User: What is the target, and where is the site?

Model: It is a death-on-curing family toxin from a bacterial type II toxin-antitoxin system. The site spans helices, short strands and loops near both ends of the chain. Structures and binding changes here all come from computed predictions, not measurements.

User: The target sequence is: MSRGPRWIPLQAVIDLQQEQIAEHGGLPGVQQPGGLEAALARPRQLQAYGNKPDLCALAAAYAWGISKNHPFVDGNKRMALLAIYVFLGLNGWHLDAREEEAFRVIMALAEGGLDEDELAAWIRANSLKATRR

The starting nanobody, numbered sequentially along its chain, is: EVQLVESGGGLVQPGGSLRLSCAASGYTLSLMYMGWYRQAPGKGREFVAAIDLFGGTEYADSVKGRFTISRDNSKNTVYLQMNSLRAEDTAVYYCAAQTIMRPTYEYWGQGTQVTVSS

The two are predicted to dock like this:
Amino acid sequence: MSRGPRWIPLQAVIDLQQEQIAEHGGLPGVQQPGGLEAALARPRQLQAYGNKPDLCALAAAYAWGISKNHPFVDGNKRMALLAIYVFLGLNGWHLDAREEEAFRVIMALAEGGLDEDELAAWIRANSLKATRR
Amino acid sequence: EVQLVESGGGLVQPGGSLRLSCAASGYTLSLMYMGWYRQAPGKGREFVAAIDLFGGTEYADSVKGRFTISRDNSKNTVYLQMNSLRAEDTAVYYCAAQTIMRPTYEYWGQGTQVTVSS
């Protein structure tokens, strides 16, 4: 890799939440802006100060931060899942799991039944290199 | 149901330019990737260019420096500016799109013909 990972822009996450609400219902918006910024900073901090995290650990850090900080009015679990897909996609990988299973994994994370390292392991076991060419 | 409609193809002399457009309709989710492929008669489909939702671009080596992909998220439209066209660029150009939660391109347009001839 010629440089570090591509990170998810703040505005992109805000826009995606609005689209998810438009499709699935609920209220758009960020209820805790500082919590959202902290969630998006967590993977960058993990790379800077952590023990050589891979892309899957960084994707898990996004999902954990959004799930823990609950920054949106609605759709926090779905946004945690989408962050995994978006981050991996930006970096040439795809989470290849049934949507129902992936959502159940995120629900378990939110309820405390799965920790961040276990999430990273699940992401690692279910990710494939993107084949856009 | 996403539908992709290409436009802007036509006949052009070598060294000329064309701008292709691809408009997505019926869409309420972000298209994570949009791109262009081309297929000349009797040949396989070949990648030309792609752009992600956040402006990151990728190009086939054969078009780098001559083609520019861009995206207008407010209109769900992607463009391909094709400059310094050559006979070898003659093909049907297809727009393709991939949503965030899918592993590959799953929506394709009907194609627009580009012909470069002297």
């Amino acid at each position: 890799m010629s440089r570090g990972p591509r990170w998810i822009p703040l505005q992109a996450v805000i826009d995606l939440q609005q689209e998810q609400i438009a499709e699935h219902g609920g209220l758009p918006g960020v209820q805790q802006p500082g919590g959202l910024e902290a969630a998006l900073a967590r993977p960058r901090q993990l790379q800077a100060y952590g023990n050589k995290p891979d892309l899957c650990a960084l994707a898990a850090a996004y999902a954990w931060g959004i799930s823990k900080n609950h920054p949106f009015v609605d759709g926090n679990k779905r946004m945690a899942l989408l962050a995994i897909y978006v981050f991996l996609g930006l970096n040439g990988w795809h989470l290849d799991a049934r949507e129902e299973e992936a959502f159940r994994v995120i629900m378990a994370l939110a309820e405390g039944g799965l920790d961040e390292d276990e999430l990273a392991a699940w992401i690692r076991a279910n990710s494939l290199k993107a084949t856009r060419r | 149901e996403v539908q992709l409609v290409e436009s802007g193809g036509g006949l052009v002399q070598p060294g000329g330019s064309l701008r292709l457009s691809c408009a997505a309709s019926g869409y309420t989710l972000s298209l994570m990737y949009m791109g262009w492929y081309r297929q000349a008669p009797g040949k396989g489909r070949e990648f030309v260019a792609a752009i992600d939702l956040f402006g990151g671009t990728e190009y086939a080596d054969s078009v780098k420096g001559r083609f520019t992909i861009s995206r207008d998220n407010s209109k769900n439209t992607v463009y391909l500016q094709m400059n310094s066209l050559r006979a070898e660029d003659t093909a049907v150009y297809y727009c393709a799109a991939q949503t965030i939660m899918r592993p590959t391109y799953e929506y394709w347009g009907q194609g627009t013909q580009v012909t470069v001839s002297s």

What does G56Y + Y105I do to the nanobody?

Model: The modelled interface deteriorates. These substitutions add an aromatic ring to CDR2 and remove one from CDR3. Neither the start nor this candidate docks convincingly, so no contacts explain the decline. The start remains the current lead.

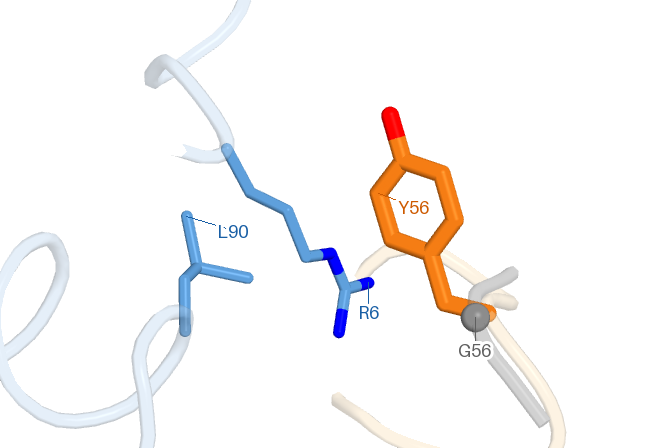
G56Y near target Arg6 and Leu90, with the old side chain gray, the new one orange and target residues blue. In every panel, a dashed line is a polar contact in that particular model; the discussion ignores those that don't recur across predictions.

User: What about S30P + F54L + P103R?

Model: The modelled interface improves greatly, and a well-defined pose appears. Pro30 in CDR1 rests against target Leu16, and Leu54 in CDR2 against target Pro9 and Leu90, matching nonpolar surfaces. Arg103 in CDR3 lies along target His94 and Leu128 and makes a backbone-to-backbone hydrogen bond with Thr131. No substitution can take sole credit, and all three enter the current lead.

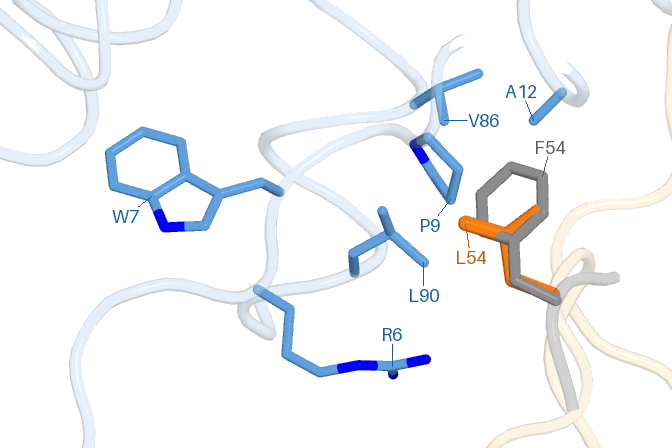
F54L among target Arg6, Pro9, Val86 and Leu90.

User: And I100Y + M101N + R103H?

Model: This is predicted to be very harmful, leaving no reliable pose. In the lead's CDR3, Ile100 touches target Leu82 and Tyr85, Met101 touches Tyr85 and Glu99, and Arg103 covers His94 and Leu128. Bulkier or more polar replacements may fit this largely hydrophobic surface poorly.

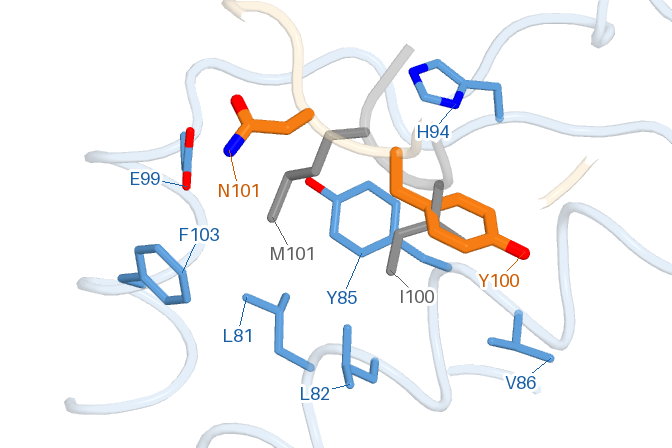
I100Y + M101N laid onto the earlier pose, near target Leu82, Tyr85 and Glu99.

User: How does P30R + Y33K + L54K fare?

Model: The modelled interface deteriorates, and the pose shifts. Arg30 gives up target Leu16 and only grazes Pro9 and Ala12. In CDR1, Lys33 trades Tyr33's hydrogen bond to the target Gly89 backbone for bonds to Thr131 and Arg133. Lys54 leaves target Pro9 and meets Arg6, Leu90 and Asn91. Three added positive charges probably suit this arginine-rich site badly.

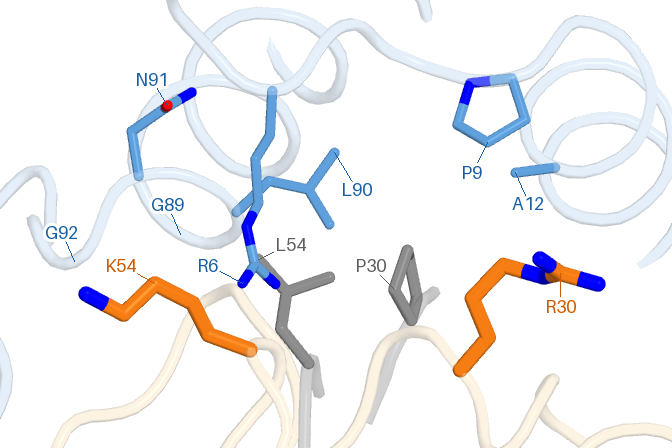
L54K and P30R near target Arg6, Pro9 and Leu90, with the old binder laid onto the new pose.

User: What happens with G56D + T104S?

Model: The pair is predicted to be harmful. Gly56 hardly reaches target Arg6, whereas Asp56 forms a salt bridge with it and a backbone hydrogen bond to Arg132. Ser104 in CDR3 keeps Thr104's contact with target Thr131, while framework Tyr37 loses Arg133. The favorable-looking charge pairing leaves the decline without a clear explanation.

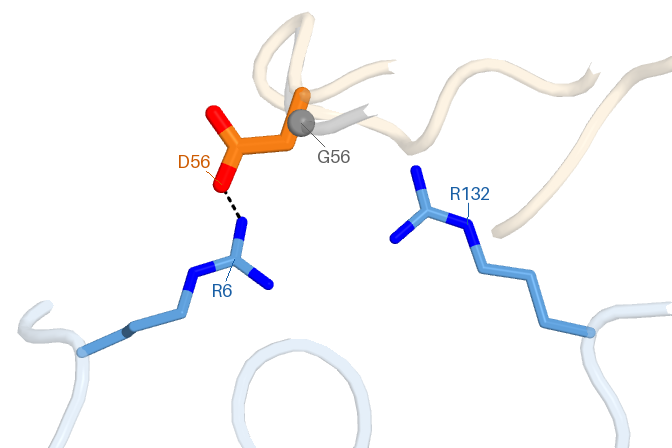
G56D beside target Arg6 and Arg132.

User: And L54V + M101L?

Model: Here the modelled interface deteriorates. Val54 still touches target Pro9 and Leu90, though its shorter side chain may fill the space less well. Leu101 keeps target Tyr85, loses Glu99 and adds a backbone hydrogen bond to His94. Either substitution could be responsible.

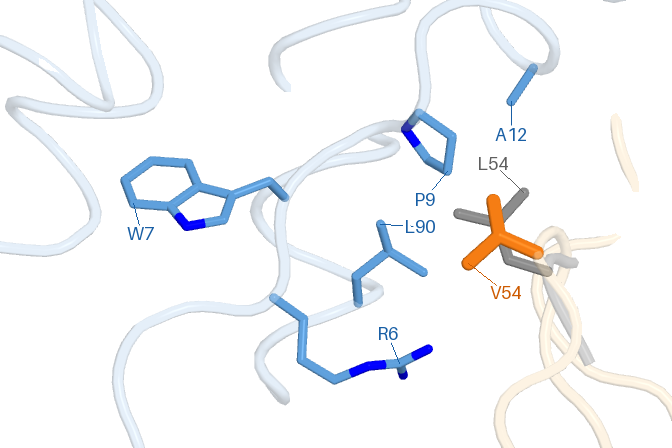
L54V beside target Pro9 and Leu90.

User: What about Y33V + Y59W + R102Y?

Model: The combination is predicted to be harmful. Val33 retains target Arg132 but loses Tyr33's contact with Ala130 and its hydrogen bond to Gly89. Trp59 in CDR2 preserves the backbone bond to target Arg133, and Tyr102 in CDR3, like Arg102, only brushes His94. Reduced reach at position 33 is a plausible cause.

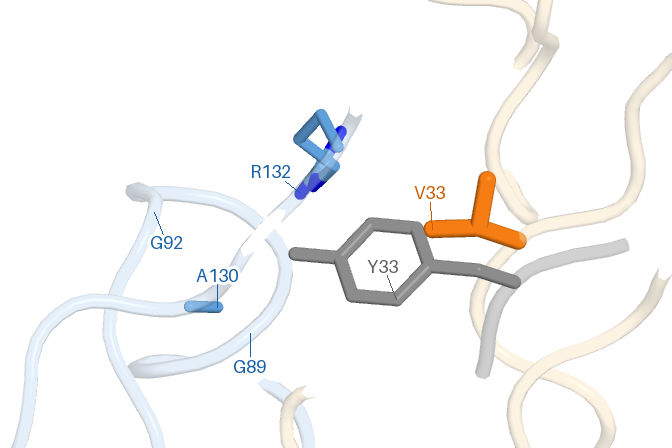
Y33V near target Gly89, Ala130 and Arg132.

User: How does D52T + Y59H + Y105V do?

Model: The modelled interface deteriorates sharply, with no dependable pose. In the lead, CDR2's Asp52 forms salt bridges with target Arg6 and Arg132, and Tyr59 bonds through its backbone to Arg133. Tyr105 lies against target Arg132 and hydrogen-bonds to its backbone. Removing both the charge and that ring probably loosens the hold on the target's tail.

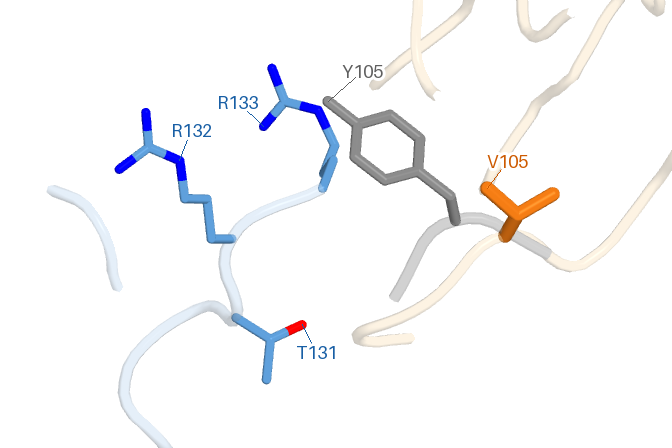
Y105V beside target Thr131, Arg132 and Arg133.

User: And T28F + I100W + R103T?

Model: These are predicted to be severely harmful, and the pose becomes uncertain. Thr28 in CDR1 had been touching target Glu23. Tryptophan may be too large for Ile100's place against target Leu82 and Tyr85, and threonine too short to replace Arg103 along His94 and Leu128.

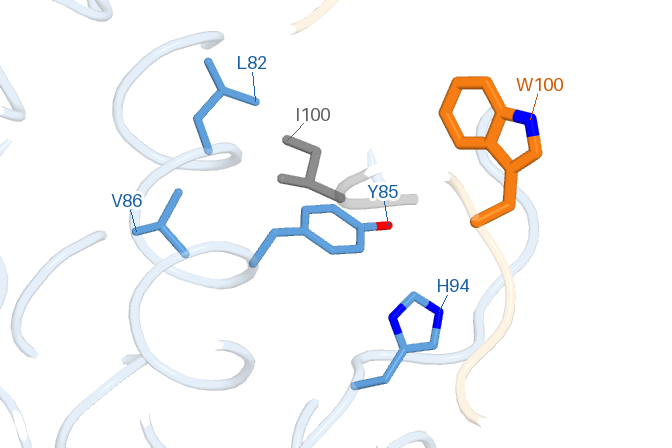
I100W laid onto the earlier pose, near target Leu82, Tyr85 and Val86.

User: What does Y59N + M101L do?

Model: The modelled interface deteriorates. Asn59 loses Tyr59's backbone hydrogen bond to target Arg133 and makes only glancing contact, while Leu101 keeps Met101's partners, Tyr85 and Glu99. That points tentatively to position 59, where the side chain may help position the backbone.

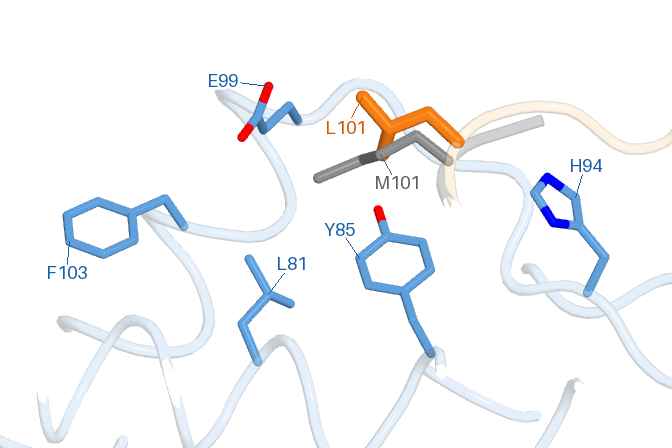
M101L near target Tyr85, His94 and Glu99.

User: What about G56D + R102N?

Model: This candidate is predicted to be helpful and becomes the current lead. Where glycine offered little, Asp56 forms salt bridges with both target Arg6 and Arg132. Asn102 stays marginal to His94 but removes a positive charge. Binder Thr28 gains a backbone hydrogen bond to target Gln20, and binder Met32 meets Val86. Since G56D with T104S fared worse, the accompanying substitution seems to matter.

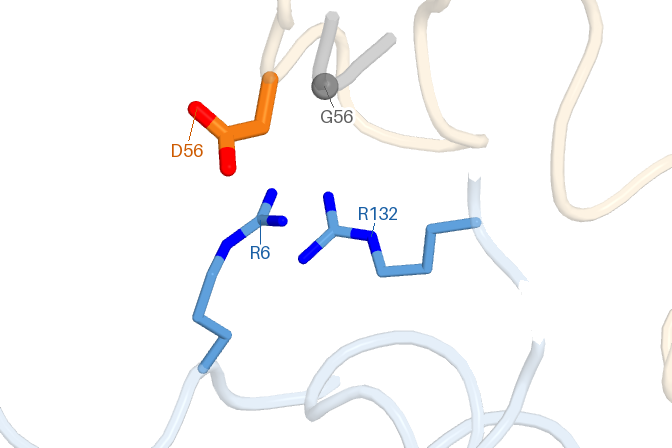
G56D with target Arg6 and Arg132.

User: And Y33Q + A50E?

Model: The modelled interface deteriorates greatly. Glu50 in CDR2 forms a salt bridge with target Arg132, which alanine scarcely reached. However, Gln33 keeps none of Tyr33's contacts with target Gly89 and Arg132. Binder Asp56 loses its Arg132 bridge, and the backbone bonds from binder Thr28 and Tyr59 disappear. Another acid may simply compete for an arginine that is already paired.

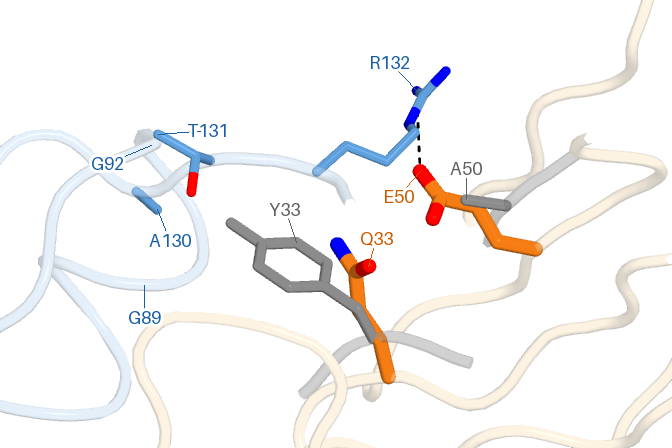
Y33Q + A50E near target Gly89 and Arg132.

User: How does E58D + M101L fare?

Model: It is predicted to be harmless, with essentially no change, so the lead stays. Asp58 in CDR2 keeps Glu58's salt bridge to target Arg133 but loses the packing against it. Leu101 holds target Tyr85 and lets go of Glu99. Both preserve the chemistry of the residues they replace.

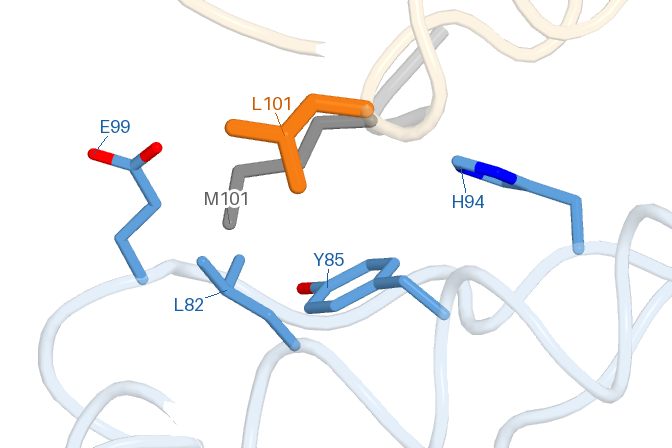
M101L beside target Tyr85 and Glu99.

User: What happens with Y33M + E58D?

Model: The modelled interface improves, and both substitutions enter the current lead. Met33 gives up the hydrogen bond to target Gly89 but still lies against Arg132, and Asp58 keeps the Arg133 salt bridge. Binder Tyr37 gains a hydrogen bond to the Arg133 backbone, while Asp56 loses its Arg132 bridge. Flexible, nonpolar methionine may let the tail settle better, though neither substitution is tested alone.

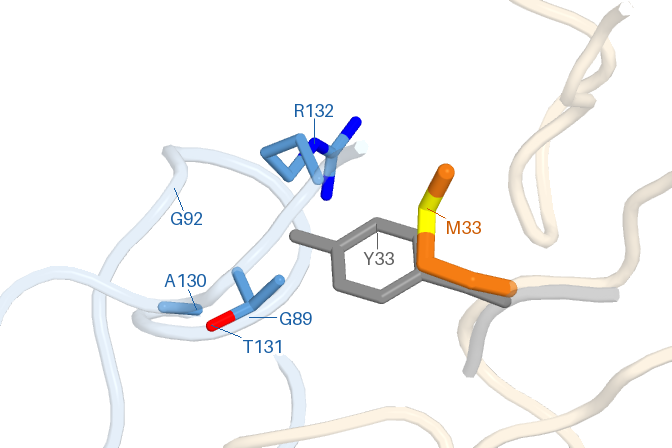
Y33M near target Gly89, Thr131 and Arg132.

User: And M33F + I100S?

Model: The pair is predicted to be highly harmful, and no credible pose remains. Serine cannot supply Ile100's hydrophobic bulk against target Tyr85 and Val86. Phenylalanine replaces Met33 beside target Arg132, but tyrosine was tolerated there, making position 100 the likelier cause.

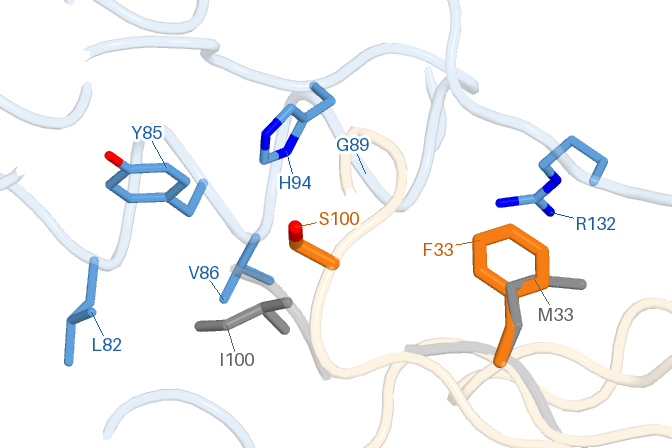
I100S + M33F laid onto the earlier pose, near target Tyr85, Val86 and Arg132.

User: Which design is best overall?

Model: The one carrying S30P + Y33M + F54L + G56D + E58D + R102N + P103R. Its modelled interface is confident and greatly improved over the start.

Its sequence is: EVQLVESGGGLVQPGGSLRLSCAASGYTLPLMMMGWYRQAPGKGREFVAAIDLLGDTDYADSVKGRFTISRDNSKNTVYLQMNSLRAEDTAVYYCAAQTIMNRTYEYWGQGTQVTVSS

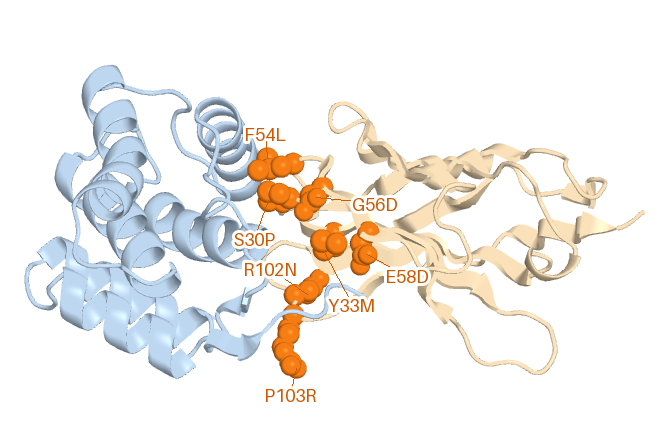
The whole final complex, with the target pale blue, the binder pale orange and side chains that differ from the start as orange spheres.

User: What does this target want from a binder?

Model: The predictions favor acids at binder positions 52, 56 and 58, facing target Arg6, Arg132 and Arg133. They also favor well-fitted nonpolar side chains: Pro30 on target Leu16, Leu54 on Pro9 and Leu90, Ile100 on Tyr85 and Val86, and methionine, or possibly leucine, at 101 on Tyr85. Binder Met33, Tyr59, Arg103 and Tyr105 hold the target's tail through packing and backbone hydrogen bonds.

They disfavor extra positive charges at 30, 33 and 54, another acid at 50, aromatic or small polar residues at 100, and shorter residues at 103. Because the substitutions came in groups, each preference is an inference.